The starting design is an 83-residue minibinder that lays its second strand along a strand of its target, a putative pterin-4-alpha-carbinolamine dehydratase.

Target: MTDLSQKHCVPCEGGDPPLTEEEEDGLIKKVNGWFLLRDGEHKIRKVFKLKSFKEAMRLVNSIATIAEKEGHHPDIYIFYNKVQIELFTHAVGGLSENDFIMASKIDLI

Starting binder: VYSFRYFGMNVRLFAESPRLQRIKRAIRRANPDLSDEQFDERFLYVLFAIAAGELDEEREEYTEEQLARVYREYRKYARRIAQ

The two are predicted to dock like this:
């Protein structure tokens, strides 16, 4: 099993196709607790429940560090001590390998 | 809902929890003449202060002095972070 957390995101171009559903199904198995959503443009989503708002914001700051280093940024939704993270790639109109690389790195926080 | 840019991420914060609502009310009471934009900035400063451990999120209230201090200290960080 390839360890996605050791990979690095690469820029996607607007001409690149999104991952196929078969590719998505393979990659979702390499990340932990992410849901694959296909009721529009495809994306993956995970919710973290933390002990406190302080811990929720610590998580958000850790994600920010990864996102800046990789050049690939999730959408973040904060409900006090819950943090919902969504990943997809606008340039391809769906999911790219970058989304799963980010998810794998976020899993290691 | 509060929408902002945070280190390149689109962040949406839903301030429906009782504690976040109490913080919002405390800021409005201390600064009743704020525009909506000014209020949103001060709310974010308080959240950053909580994240930094400068305010205790478990408290029921903050004094006006605490909020004023947080506002002075964190407005520089908020601008830098939001950029």
């Amino acid at each position: 099993m390839t360890d996605l957390s050791q990979k690095h995101c690469v820029p996607c171009e607007g001409g690149d196709p999104p991952l196929t559903e078969e590719e998505e199904d393979g990659l979702i198995k390499k990340v932990n607790g992410w849901f694959l959503l296909r009721d529009g443009e495809h994306k993956i989503r995970k919710v973290f429940k933390l002990k406190s708002f302080k811990e929720a914001m610590r998580l958000v700051n850790s994600i920010a560090t990864i996102a800046e280093k990789e050049g690939h940024h999730p959408d973040i939704y904060i409900f006090y001590n819950k943090v919902q993270i969504e990943l997809f790639t606008h340039a391809v109109g769906g999911l790219s390998e970058n989304d799963f690389i980010m998810a794998s790195k976020i899993d290691l926080i | 809902v509060y929408s902002f840019r945070y280190f390149g991420m689109n962040v949406r914060l839903f301030a429906e929890s009782p504690r976040l609502q109490r913080i919002k009310r405390a800021i409005r009471r201390a600064n009743p003449d704020l525009s909506d934009e000014q209020f949103d900035e001060r709310f974010l400063y308080v959240l950053f202060a909580i994240a930094a451990g400068e305010l205790d999120e478990e408290r029921e209230e903050y004094t006006e002095e605490q909020l004023a201090r947080v506002y002075r200290e964190y407005r520089k960080y908020a601008r830098r972070i939001a950029q």

All structures and binding outcomes here are computed, and none has been measured.

Binder N10, R12 and F14 form backbone hydrogen bonds with target I76 and I78, while binder M9 nestles among target I63, A64, A67, H73, P74 and I76. Binder Y6, F7, L47 and A51 meet the neighbouring target helix, and binder S17, R19 and L20 gather around target Y80. Each round alters the parent sequence, meaning the best design so far.

Problem 1. True or false: the Y6T+L47N variant is predicted to outperform the parent sequence in binding the target.

Solution. False, it is predicted to underperform badly. In the parent, Y6 rests on target V60 and hydrogen-bonds to target N61, while L47 covers target F53. The variant cannot be placed reliably, plausibly because small polar side chains give up both hydrophobic contacts.

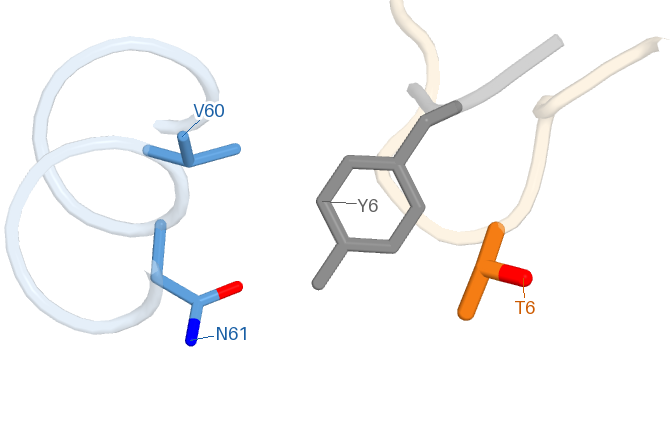
Y6T beside target V60 and N61, with the old side chain gray, the new one orange and target residues blue. Here and below, any dashes link polar atoms that lie close in one sampled model; the text goes by what most predictions agree on, which may be fewer bonds.

Problem 2. Would G8S be a gain or a loss for predicted binding?

Solution. A large loss. G8 lies in the loop just before M9 and only grazes target E68 and H73, yet serine leaves the binding mode uncertain. The turn may need a backbone shape that only glycine adopts easily.

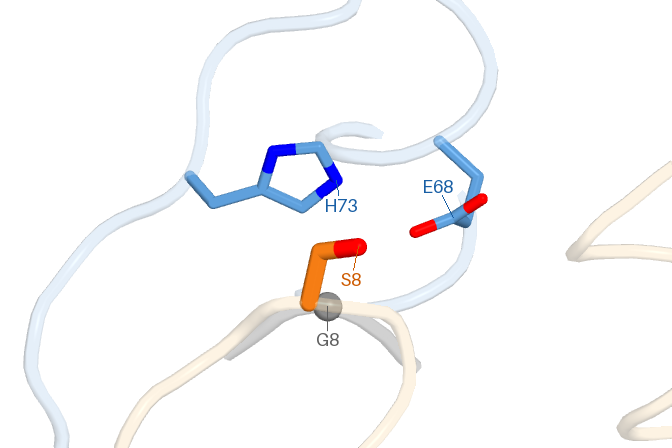
G8S near target E68 and H73.

Problem 3. Will Y6N+G8T+L13Y+L20V let the modelled binder engage the target more strongly?

Solution. No, far less strongly. Besides replacing Y6 and G8 again, this round alters the leucines that lie against target I78 and Y80. No dependable complex emerges, and round 2 suggests that losing the glycine could be enough.

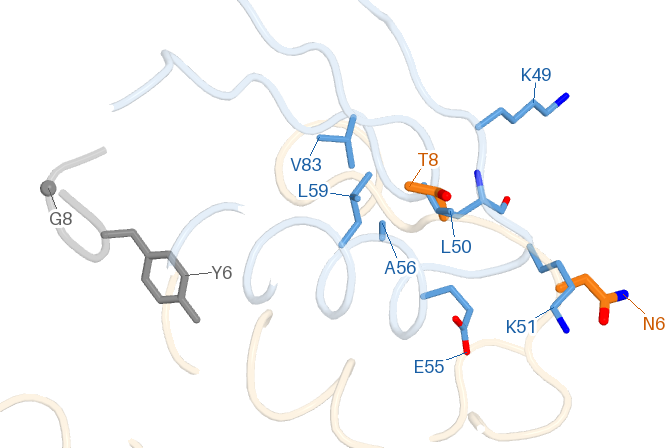
Y6N and G8T, with the variant laid onto the earlier design's pose, and target K49, L50, K51, E55, A56, L59 and V83.

Problem 4. If the binder carried M9I, would its predicted binding get stronger?

Solution. No, it would weaken instead. Flexible, unbranched methionine reaches into the pocket between the target's helix and its H73, P74 and I76. Shorter, branched isoleucine probably fits poorly, although its placement is too uncertain to show this.

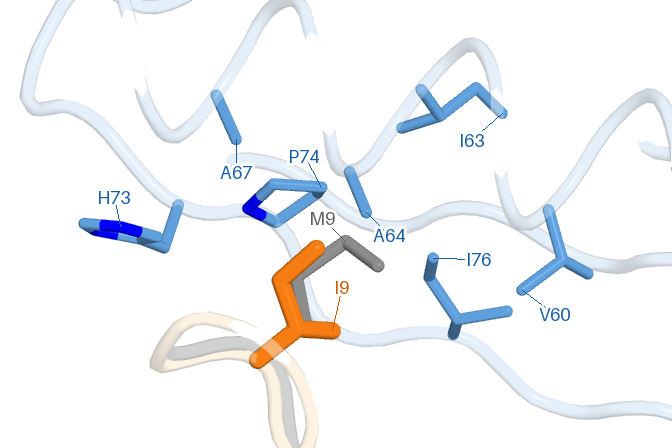
M9I among target I63, A64, A67, H73, P74 and I76.

Problem 5. True or false: F14Y is expected to bind better than the parent sequence.

Solution. False, it is expected to bind worse. Tyrosine keeps the backbone bond to target I78 and the contact with F79, but leans on I78 in place of target Y77. Elsewhere some contacts form, while binder Y6 leaves target V60 and binder R19 loses its hydrogen bond to target Y80. The added hydroxyl may shift how the whole binder sits.

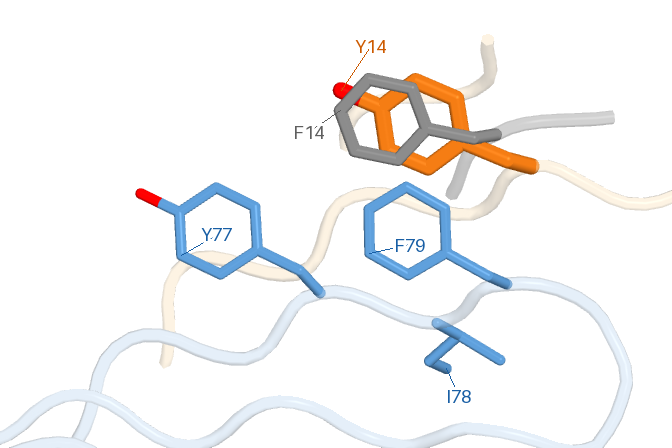
F14Y beside target Y77, I78 and F79.

Problem 6. Would F7Q be a gain or a loss for computed binding?

Solution. Neither one, so the parent sequence stays. Glutamine still meets target A64 but gives up E68, and binder M9 slips off target A67. The aromatic ring appears dispensable here.

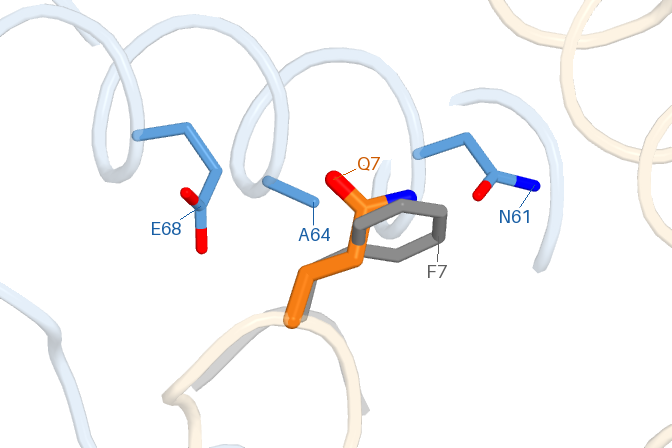
F7Q near target N61, A64 and E68.

Problem 7. Will A52I+E54S+E60D+Q66E let the binder engage the target more strongly in the prediction?

Solution. Yes, more strongly, and all four changes carry forward. None of the old residues has a lasting target contact, and of the new ones only I52 brushes target N61. Elsewhere, binder F7 leaves target E68, but binder Y6 gains target M57, binder Y77 hydrogen-bonds to target T65, and binder I81 meets E68. The binder's third helix may settle closer, though no single change can be credited.

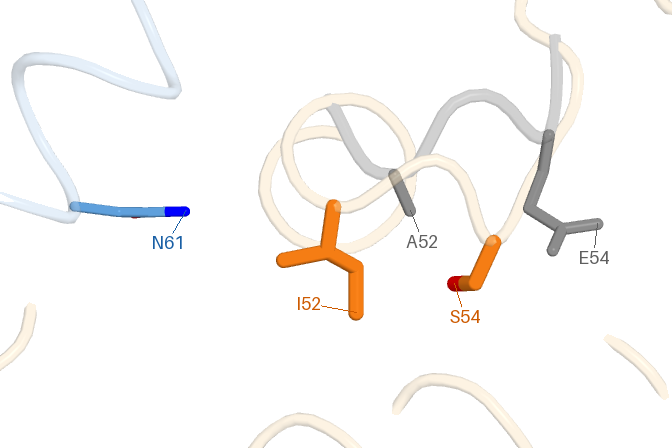
A52I and E54S, shown with target N61.

Problem 8. If the binder carried V1Q, would its modelled binding get stronger?

Solution. Yes, it would, and Q1 joins the parent sequence. Neither residue stays in touch with the target, so the contacts do not explain the gain.

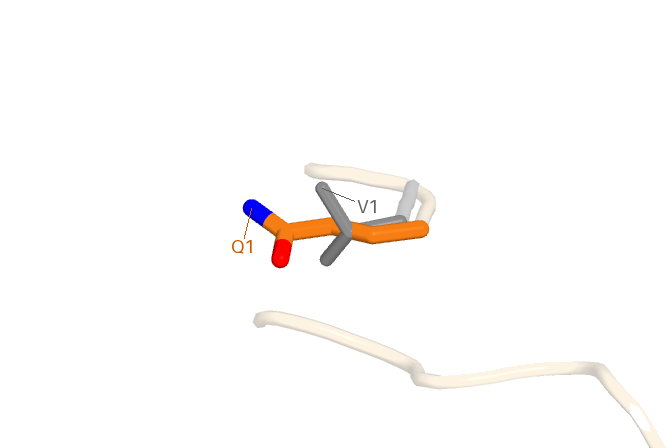
V1Q, with no target residue close enough to draw.

Problem 9. True or false: F7R+F48V would outperform the parent sequence in predicted binding.

Solution. False, it would fall far short. R7 keeps the contact with target A64 and adds hydrogen bonds to target N61 and T65 and a salt bridge with E68. However, V48 loses the light touch of F48 on N61, and the links from binder Y6 to target M57 and binder Y77 to target T65 disappear. New polar bonds need not repay disruption elsewhere.

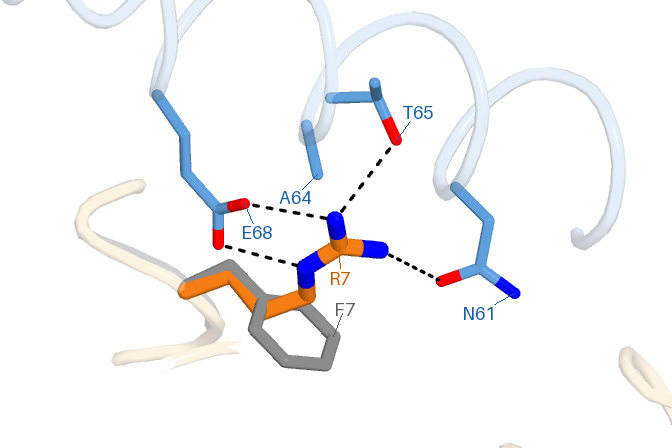
F7R beside target N61, A64, T65 and E68.

Problem 10. Would F7Y+I50L+E57S+I81R be a gain or a loss for expected binding?

Solution. A large loss, with no trustworthy docked structure. In the parent, I50 lies against target K54, which E57 skims, and I81 covers target A64, T65 and E68. Arginine may suit that snug spot poorly, but the other changes could share the blame.

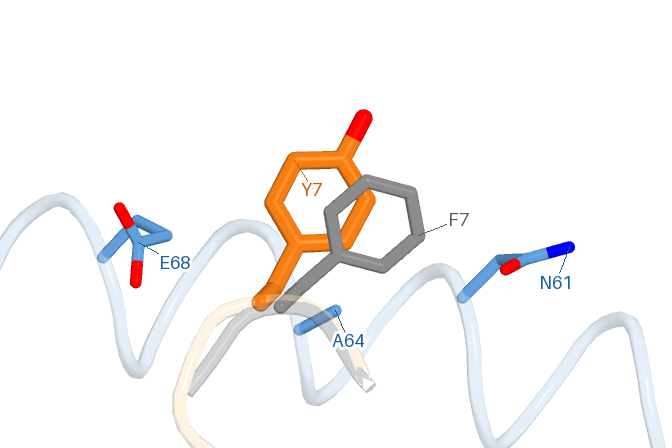
F7Y near target N61, A64 and E68.

Problem 11. Will Y6A+I52N+G53D+A82K give the binder a stronger predicted hold on the target?

Solution. No, a much weaker one, and its position becomes uncertain. Alanine removes the tyrosine that spans target M57, V60 and N61. The other three positions make only glancing contacts in the parent, so losing Y6 is a likely, though unproven, cause.

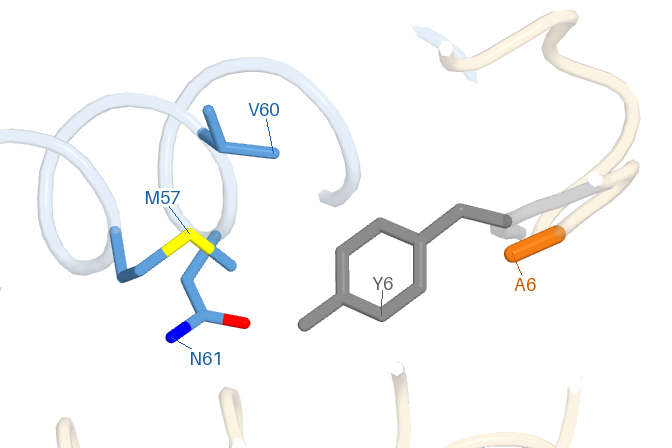
Y6A beside target M57, V60 and N61.

Problem 12. If the binder carried A51G+A82H, would its computed binding get stronger?

Solution. Yes, it would, and both changes are kept. A51 presses on target M57, whereas glycine only skims it and its neighbours. Binder L47 now reaches M57, binder I50 reaches target F53, and binder E57 hydrogen-bonds to the backbone of target K54. Removing a methyl group may let the helices draw together. H82, like the alanine before it, just brushes target E68, but may also contribute.

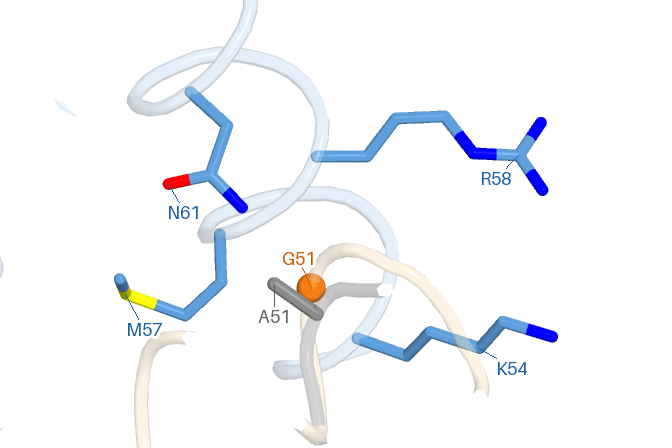
A51G facing target K54, M57, R58 and N61.

Problem 13. True or false: N10A+R19E+L47W+Y77F is predicted to bind better than the parent sequence.

Solution. False, it is predicted to bind far worse. A10 keeps the strand pairing, E19 adds a hydrogen bond to target Y80, and W47 extends to target I78. But binder F77 lacks the hydroxyl that bonds to target T65 and the N61 backbone, and binder V11 comes off target I76. Those losses, or crowding by tryptophan, may outweigh the additions.

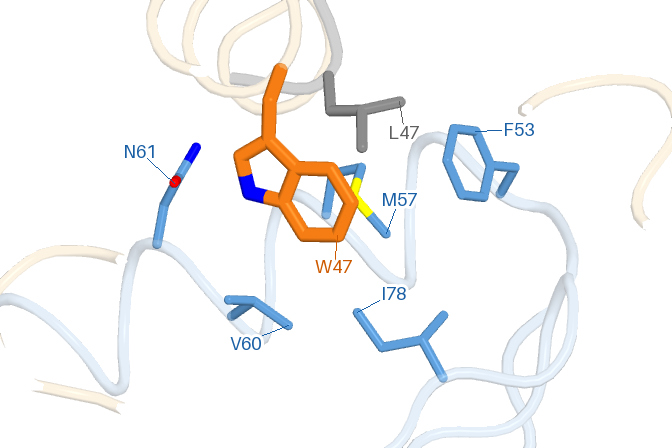
L47W among target F53, M57, V60, N61 and I78.

Problem 14. Would R19P be a gain or a loss for modelled binding?

Solution. A gain, and P19 enters the parent sequence. Both residues rest on target Y80, and binder S17 loses its contact there, so contacts offer little explanation. Proline may steady the start of the binder's first helix.

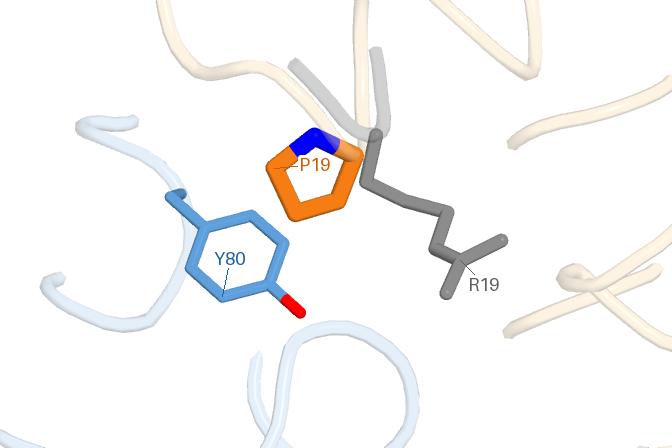
R19P beside target Y80.

Problem 15. Will M9F+F48Y+G51L+E57N let the modelled binder engage the target more strongly?

Solution. No, far less strongly, and no convincing arrangement is found. A rigid ring may not fit the pocket that M9 fills, and leucine at 51 may push the helices apart. The parent's contacts from F48 to target N61 and from E57 to target K54 are also at stake.

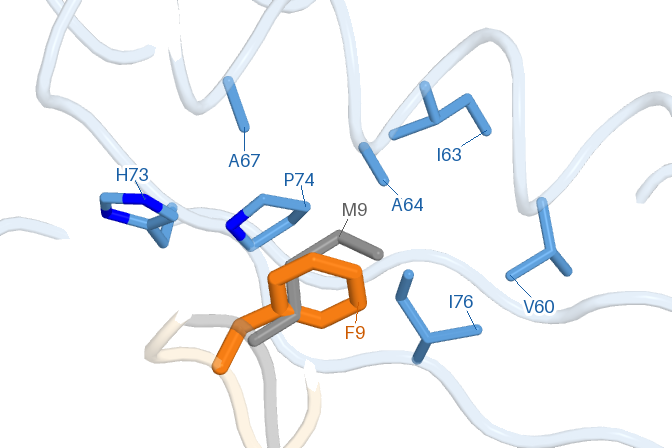
M9F among target I63, A64, A67, H73, P74 and I76.

Problem 16. If the binder carried F48V+G51A, would its predicted binding get stronger?

Solution. No, it would weaken sharply. F48 lies against target N61 and bonds to it through its own backbone, whereas V48 does neither. A51 regains target M57, but binder Y6 and L47 lose it, and binder I50 leaves target K54. This echoes rounds 9 and 12, although neither change is tested alone.

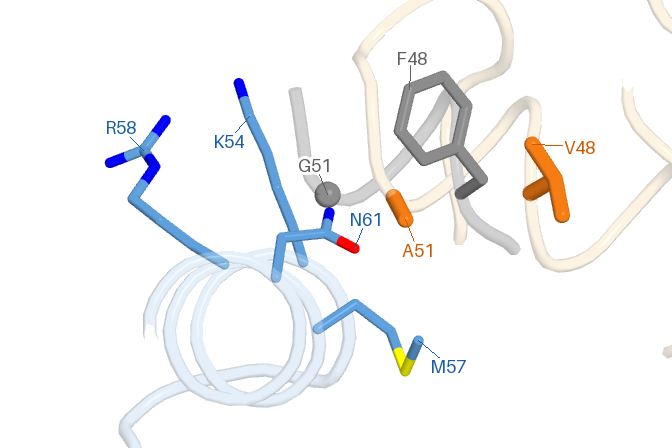
F48V and G51A near target K54, M57, R58 and N61.

The best design comes from round 14. It carries V1Q+R19P+A51G+A52I+E54S+E60D+Q66E+A82H and is predicted to bind far better than the start, with a confidently modelled interface.

Final binder: QYSFRYFGMNVRLFAESPPLQRIKRAIRRANPDLSDEQFDERFLYVLFAIGIGSLDEERDEYTEEELARVYREYRKYARRIHQ

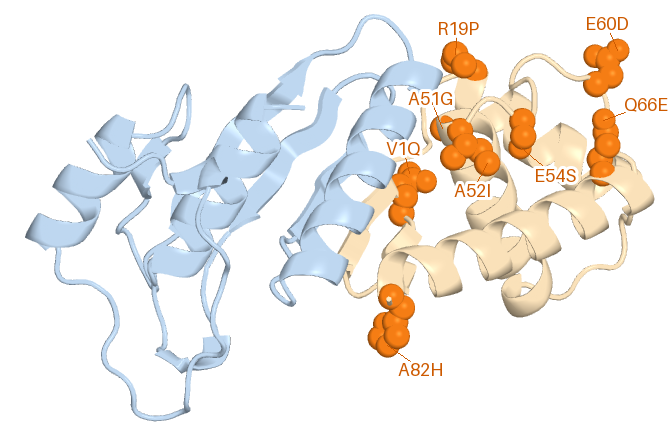
The final complex, with the target pale blue, the binder pale orange and side chains that differ from the start as orange spheres.

Against this target, the predictions favor a binder strand, at positions 10 to 14, that pairs with target I76 and I78. They prefer glycine at 8, flexible methionine in the pocket at 9, and phenylalanine over tyrosine at 14. Nearby, proline at 19 is favored over arginine beside target Y80.

Along the target helix, the favored binder covers F53, M57 and V60 with its aromatic Y6 and hydrophobic L47 and I50, sets its large F48 against target N61, and leaves room with G51. Its third helix offers the Y77 hydroxyl to target N61 and T65, nonpolar I81 to target A64, and an H82 hydrogen bond to target E68. These preferences are less certain, since they come from combined changes.

The predictions argue against shrinking binder Y6 or F48, adding bulk at 8 or 51, replacing M9 with a branched or aromatic residue, and trading established packing for extra polar bonds.